# Editing an antibody Fv against a crAss001_48 related protein

A histidine sits in a short loop between helices, with arginines and hydrophobic side chains close by. This patch belongs to the target, a crAss001_48 related protein from Burkholderia, and the binder is an antibody Fv.

Target sequence, possibly one domain of the protein: MTVANRPDYQQRVIDEREQLAERLVSLERFVASQKFMELHRCDRFLLSAQLGAMKQYEQLLQERIWRFE

Starting design: VH: QVQLVQSGAEVKKPGASVKVSCKASGYTFTRYFMQWVRQAPGQGLEWMGEIYPSVGLTEYTENFKDRVTMTRDTSTSTVYMELSSLRSEDTAVYYCARHALYKGISLGFDVWGQGTLVTVSS VL: DIQMTQSPSSLSASVGDRVTITCGASENLNDYVNWYQQKPGKAPKLLIYGASSLADGVPSRFSGSGSGTDFTLTISSLQPEDFATYYCQNDHDSPVTFGQGTKVEIK

Backbone model:
Amino acid sequence: MTVANRPDYQQRVIDEREQLAERLVSLERFVASQKFMELHRCDRFLLSAQLGAMKQYEQLLQERIWRFE
Amino acid sequence: QVQLVQSGAEVKKPGASVKVSCKASGYTFTRYFMQWVRQAPGQGLEWMGEIYPSVGLTEYTENFKDRVTMTRDTSTSTVYMELSSLRSEDTAVYYCARHALYKGISLGFDVWGQGTLVTVSS
Amino acid sequence: DIQMTQSPSSLSASVGDRVTITCGASENLNDYVNWYQQKPGKAPKLLIYGASSLADGVPSRFSGSGSGTDFTLTISSLQPEDFATYYCQNDHDSPVTFGQGTKVEIK
């Protein structure tokens, strides 16, 4: 098996995880910022829940990628 | 007309559970947080927690997190609050309230249910 | 948890008087403070949201001011129907907390 023969869906999963990881860093930075604290508590609650969901999704994509090896 | 209608008064023994319903009408139920606040006789207001009906996400205070469960049924626009392991100090009027929010501006709890008296006695 | 300290705990005043109730917060709440009126046997009623905005249907004699940690509810000319208990509320941080209440009695 060579790198040139990787199925397209596997490469899409790898790319998706990388893009998600970049968005996670950005959201984590925002949640730690002063601008985040200026939002209403309900919006802060939903954004924190979104961050949690994105972390779980990223971890699952990483577990799938490990299984490609 | 925006309205919250709660289930009727309940009398319970210590150790039992109670499930209070709060039926919403007159607005888009899934787009507003629903709050639960209780008031013991002669006492002030105590926030218990909230639910976001669209996705069912909940938040509870530390005092209640081990005994309270909030759920919703979007087909009937109804929120439920269940409190277990009841004690005499849980005797209170329990209110549901809609939390209004417009573009990041807090509008407070603008619509309240009529309240549900729960009495816990031996 | 954010403590909301109301003052006074009770007061008596005459019809027509100017009444001022204060609420001090243990932390900065920006302007996410609401005020409620509650009459015996009834659910609370929203009076003021966002520290200073008057809720729909609330008489203009009610006003709110303040930001940060110090907030005030004012009734410019007390009416007999204003006999009630008033609560301030922290809506900035979870858990949501209320002041202990101020009971207003008409002489």

Numbering is sequential along each chain. Binder residues carry VH or VL, and unprefixed residues are the target's. Initially, VL meets the stretch from E38 to R41, as well as R44, while VH covers C42, F45 and L46 and also reaches H40 and R41. All structures and effects on binding are computed, so they are plausible guesses rather than measurements.

## VH F33Y

VH F33, in CDR-H1, rests against C42, F45 and L46. With VH F33Y, the predicted association with the target deteriorates. The tyrosine forms a hydrogen bond to the C42 backbone but loses L46, perhaps because accommodating the hydroxyl shifts the ring. The edit is dropped.

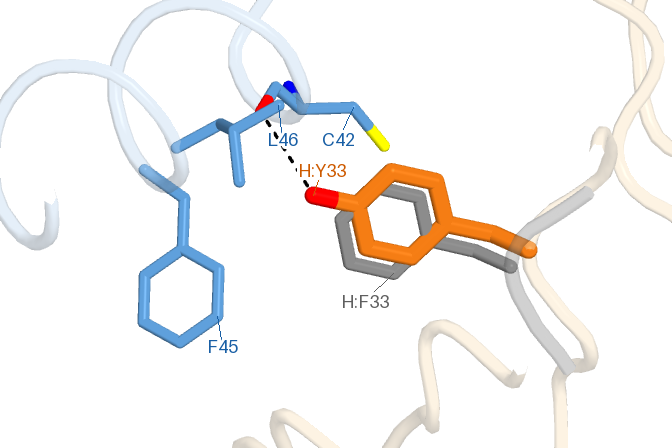
VH F33Y beside C42, F45 and L46, with the old side chain gray, the new one orange and target residues blue. Here and below, any dashes link polar atoms that lie close in one sampled model; a bond that most other predictions lack is treated as absent in the text.

## VL N30L

VL N30, in CDR-L1, only grazes M37 and E38. Following VL N30L, predicted affinity increases over the starting design. Leucine lies against E38, and elsewhere VH Q35 gains a hydrogen bond to R41. The nonpolar side chain probably suits the methylene groups of the glutamate. The edit is kept.

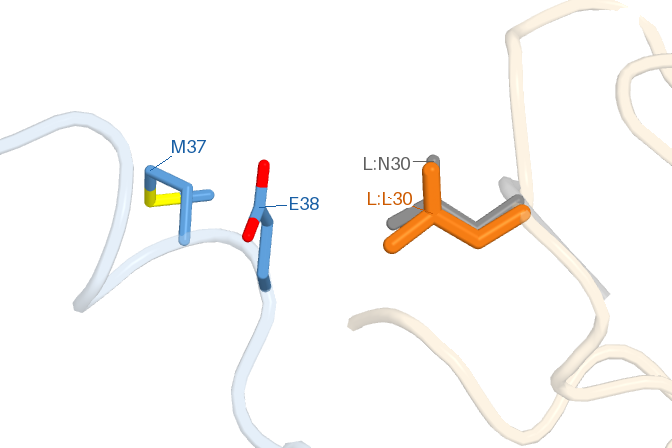
VL N30L with target M37 and E38.

## VL H92Y

VL H92, in CDR-L3, bonds to R44 through its backbone. Introduced into the best design so far, VL H92Y produces a gain in modelled binding. Tyrosine preserves that hydrogen bond, lies along R44 and bonds to the M37 backbone, probably thanks to its longer reach. The edit is carried forward with VL N30L.

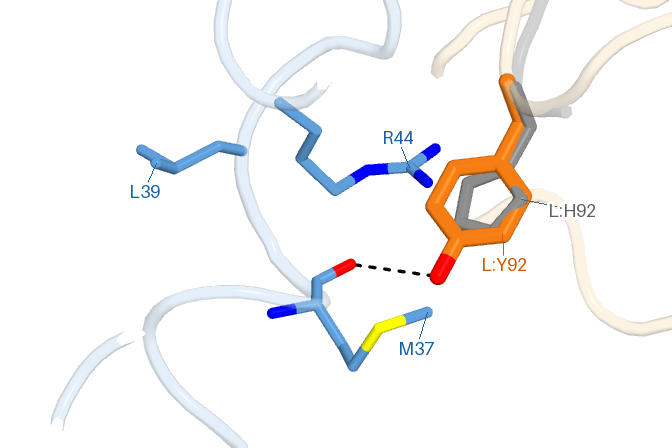
VL H92Y with target M37, L39 and R44.

## VL Y32Q

VL Y32, in CDR-L1, covers E38, L39 and H40 and hydrogen-bonds to the backbone of E38 and H40. Predicted binding by the VL Y32Q variant trails that of the best design so far. Glutamine only brushes H40, which also loses contacts with VH H99, VH S106 and VL D91. The ring may hold the target loop in place for these neighbours, and it stays.

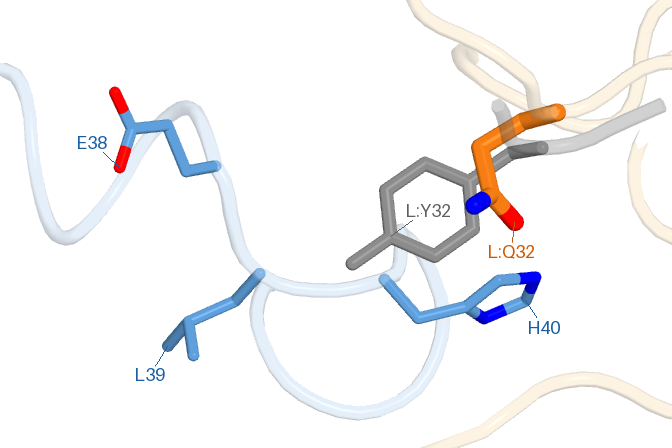
VL Y32Q with target E38, L39 and H40.

## VL L30D

VL L30 leans on E38. With VL L30D, the computed association deteriorates sharply. Aspartate hardly meets E38, the bond from VH Q35 to R41 disappears, and packing around H40 loosens. Repulsion between the neighbouring carboxylates is a likely cause. Leucine is retained.

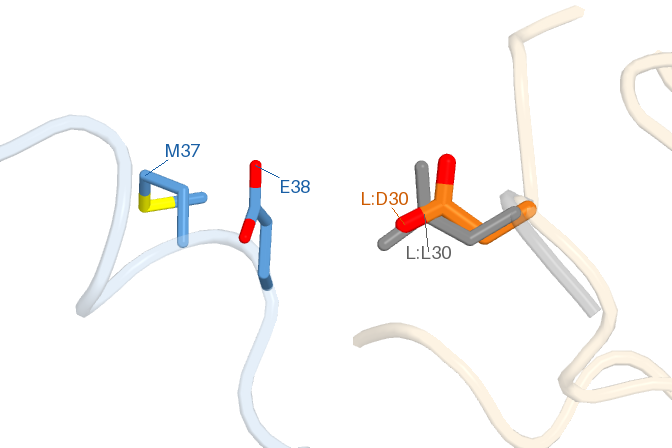
VL L30D with target M37 and E38.

## VH Q35D + VL Y32Q

VH Q35, in CDR-H1, hydrogen-bonds to R41, while VL Y32 spans E38 to H40. Following VH Q35D + VL Y32Q, predicted affinity falls far below that of the best design so far. Both new residues make only faint contact. VH H99 trades its packing against H40 and C42 for a bond to R41, VH L101 reaches C42, and VH S106 loses its bond to H40. Since VL Y32Q alone costs less, the aspartate probably adds harm, despite a charge complementary to R41. Neither edit is kept.

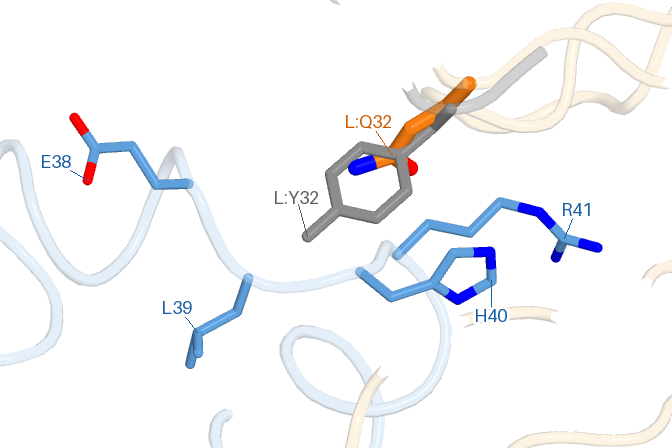
VL Y32Q with target E38, L39, H40 and R41.

## VL Y32N

VL Y32N puts a short amide in place of the ring covering E38 to H40. In the best design so far, it produces a loss in predicted binding. Asparagine scarcely reaches H40, and the bond from VH S106 to H40 goes. An amide can form hydrogen bonds, but apparently lacks the reach and surface needed here. The edit is discarded.

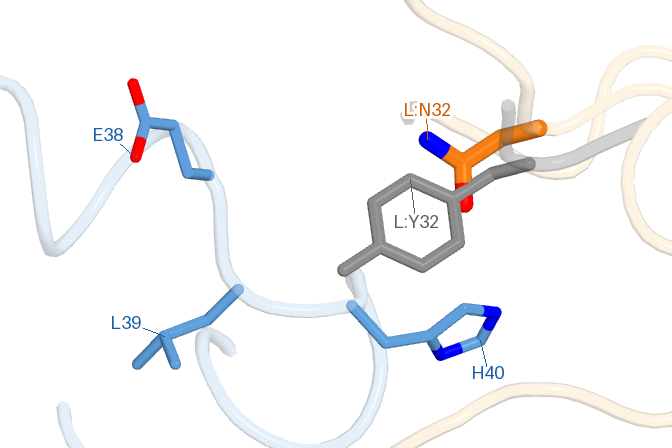
VL Y32N with target E38, L39 and H40.

## VH G104W + VL D91S

VH G104, in CDR-H3, skims D43. VL D91, in CDR-L3, sits against H40, bonds to it through backbone and side chain, and forms a salt bridge with R41. Modelled binding by the VH G104W + VL D91S variant lags far behind that of the best design so far. Tryptophan finds no stable partner, and serine retains only a hydrogen bond to H40. Losing the salt bridge is a plausible cause, although this variant cannot separate the edits. Both are dropped.

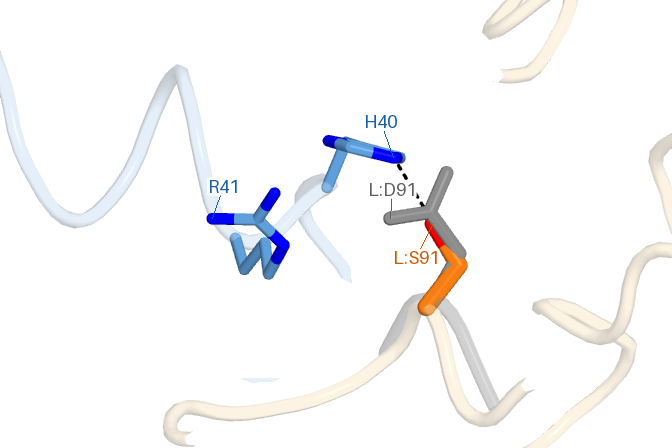
VL D91S with target H40 and R41.

## VL S94E

VL S94, in CDR-L3, has only slight contact with R41. With VL S94E, the predicted association seems to hold. Glutamate settles against R41 and forms a salt bridge, while VH H99 loses its packing against H40. Since R41 already has acidic partners, another may only repay the cost of shedding water. Serine stays.

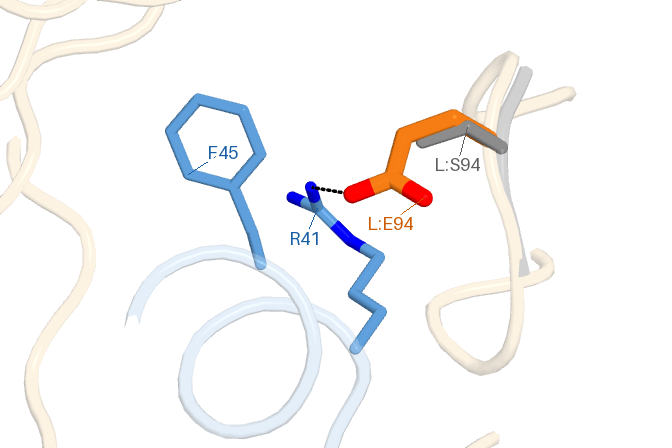
VL S94E with target R41 and F45.

## VL Y32T

VL Y32T offers a small hydroxyl-bearing residue where tyrosine bonds to the E38 and H40 backbone. Expected affinity, with the best design so far as reference, decreases. Threonine makes little contact with H40, and packing around that histidine thins, although VL D91 gains a backbone bond to R41. A hydroxyl so near the main chain probably cannot span the gap. Tyrosine remains.

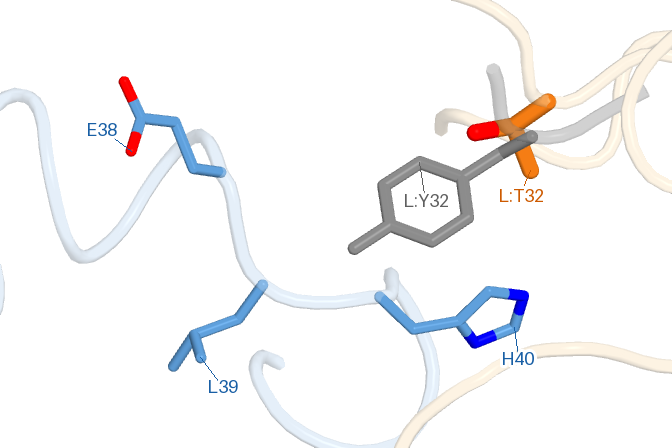
VL Y32T with target E38, L39 and H40.

## VL Y92L

VL Y92 engages R44 and the M37 backbone. Introduced into the best design so far, VL Y92L produces a large loss in computed binding. Only the backbone bond to R44 survives. Histidine makes that bond too, so tyrosine's advantage probably lies in its hydroxyl and broad aromatic face. The edit is rejected.

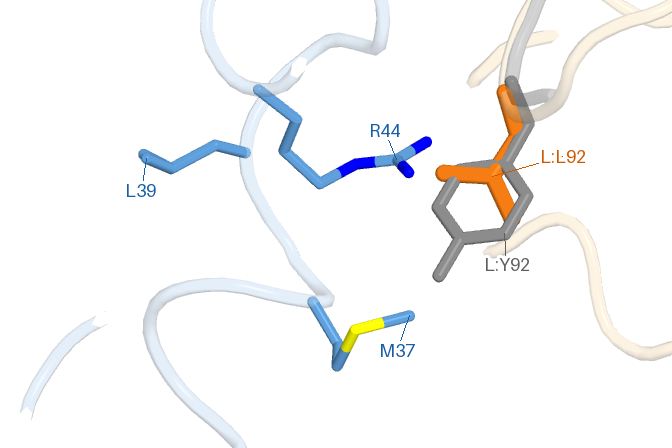
VL Y92L with target M37, L39 and R44.

## VH T58W + VL Y32I

VH T58, in CDR-H2, lies at the fringe of F45, and VL Y32 covers E38 to H40. Predicted binding by the VH T58W + VL Y32I variant falls short of the best design so far. Tryptophan remains marginal to F45. Isoleucine touches H40 but gives up E38, L39 and the hydrogen bonds. This fits the other VL Y32 replacements, though neither edit is isolated. Neither is kept.

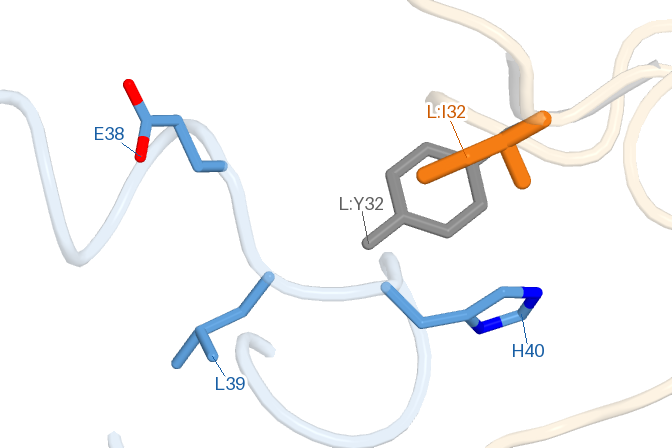
VL Y32I with target E38, L39 and H40.

## VH S106R + VL S94G

VH S106, in CDR-H3, touches and hydrogen-bonds to H40, while VL S94 grazes R41. With VH S106R + VL S94G, the modelled association weakens. Arginine stays against H40 but exchanges the hydrogen bond for a salt bridge with D43. Glycine remains peripheral, and VH Q35 loses its bond to R41. The exchange may be unfavorable, or glycine may loosen CDR-L3. Both serines stay.

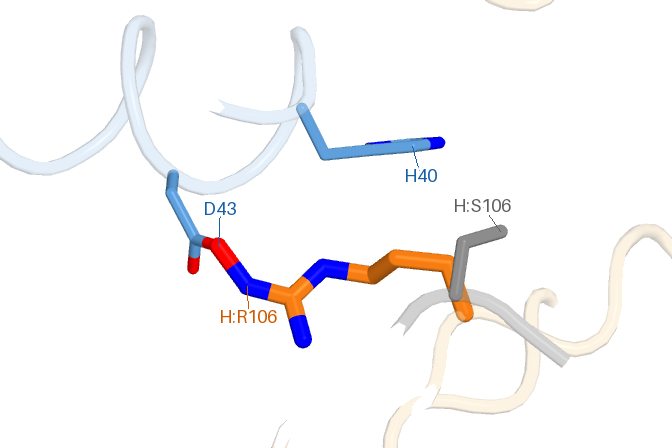
VH S106R with target H40 and D43.

## VL D91A

VL D91 engages both H40 and R41. Following VL D91A, predicted affinity drops steeply relative to the best design so far. Alanine hardly contacts either residue. This single edit supports the inference that the carboxylate matters, as a hydrogen-bond partner for histidine and a countercharge for arginine. Aspartate is retained.

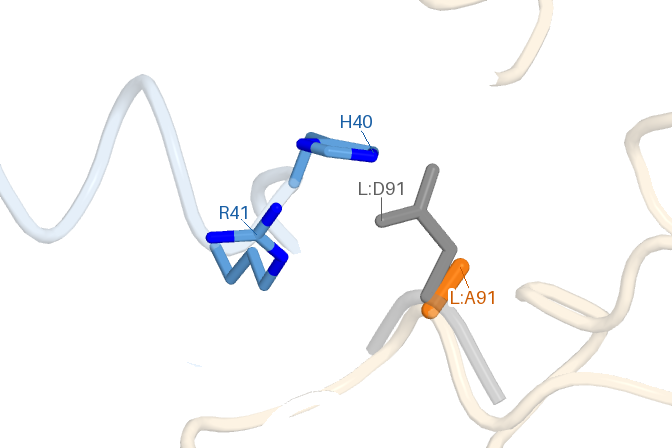
VL D91A with target H40 and R41.

## VH F33V + VH H99L

VH F33 contacts C42, F45 and L46, while VH H99, in CDR-H3, touches H40 and C42 and hydrogen-bonds to H40. Introduced into the best design so far, VH F33V + VH H99L produces a gain in predicted binding. Both new side chains meet the target only lightly, and VH Q35 loses its bond to R41, but VH Y52 now reaches C42 and F45. Smaller neighbours may let that tyrosine settle in, though the contacts do not clearly explain the gain. Neither edit can be credited alone, and both are kept.

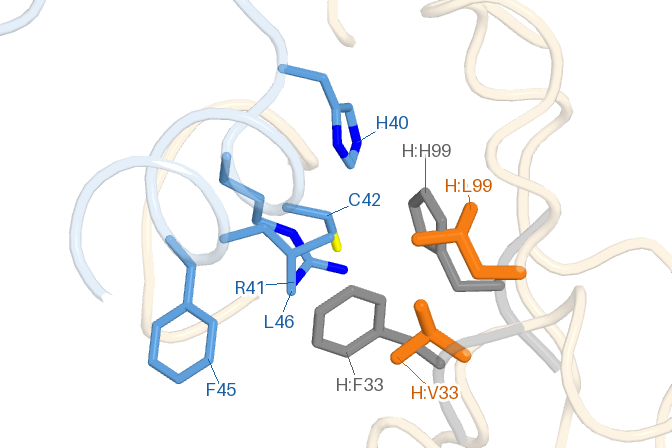
VH F33V + VH H99L with target H40, R41, C42, F45 and L46.

## VH S54G + VL D93F

VH S54, in CDR-H2, has no lasting target contact, and VL D93, in CDR-L3, forms a salt bridge with R44. Computed binding by the VH S54G + VL D93F variant resembles that of the best design so far. Glycine finds no partner, and phenylalanine only skims R41 and R44. The salt bridge may contribute little, or its loss may be offset. Neither edit is adopted.

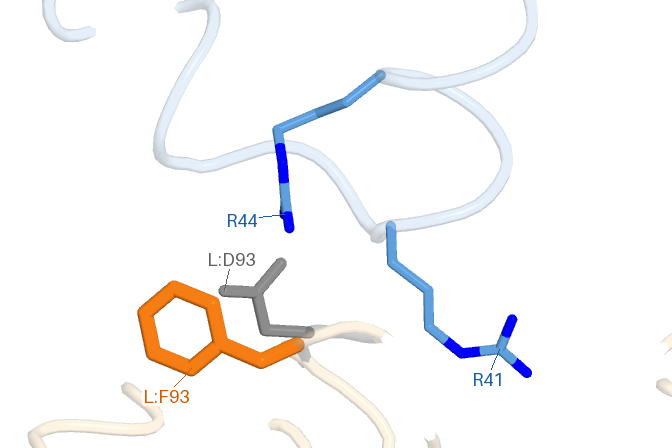
VL D93F with target R41 and R44.

## VH F33V + VH H99L + VL N30L + VL H92Y

These edits make up the best design overall. It is predicted to bind far better than the starting design, with moderate confidence in the modelled interface.

Final design: VH: QVQLVQSGAEVKKPGASVKVSCKASGYTFTRYVMQWVRQAPGQGLEWMGEIYPSVGLTEYTENFKDRVTMTRDTSTSTVYMELSSLRSEDTAVYYCARLALYKGISLGFDVWGQGTLVTVSS VL: DIQMTQSPSSLSASVGDRVTITCGASENLLDYVNWYQQKPGKAPKLLIYGASSLADGVPSRFSGSGSGTDFTLTISSLQPEDFATYYCQNDYDSPVTFGQGTKVEIK

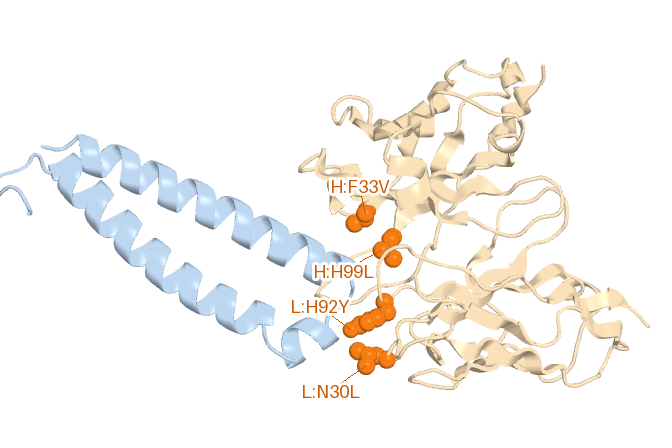
The whole final complex, with the target pale blue, the binder pale orange and side chains that differ from the start as orange spheres.

## What this target wants from a binder

The predictions favor tyrosine at VL 32 to cover E38 to H40 and bond to the backbone, aspartate at VL 91 to link H40 and R41, and tyrosine at VL 92 to span M37 and R44. Beside E38, they favor nonpolar leucine at VL 30.

VH E50 pairs with R41, VH S106 bonds to H40, and aromatic VH Y52 covers C42, F45 and L46, though none is tested alone. Valine at VH 33 and leucine at VH 99 are favored as a pair.

The predictions argue against an acid at VL 30 and probably at VH 35, against tyrosine at VH 33, and against removing the rings at VL 32 and VL 92 or the carboxylate at VL 91. Variants that add salt bridges bring no predicted gain, so preserving the close fit around H40 and R41 appears to matter more than adding charge.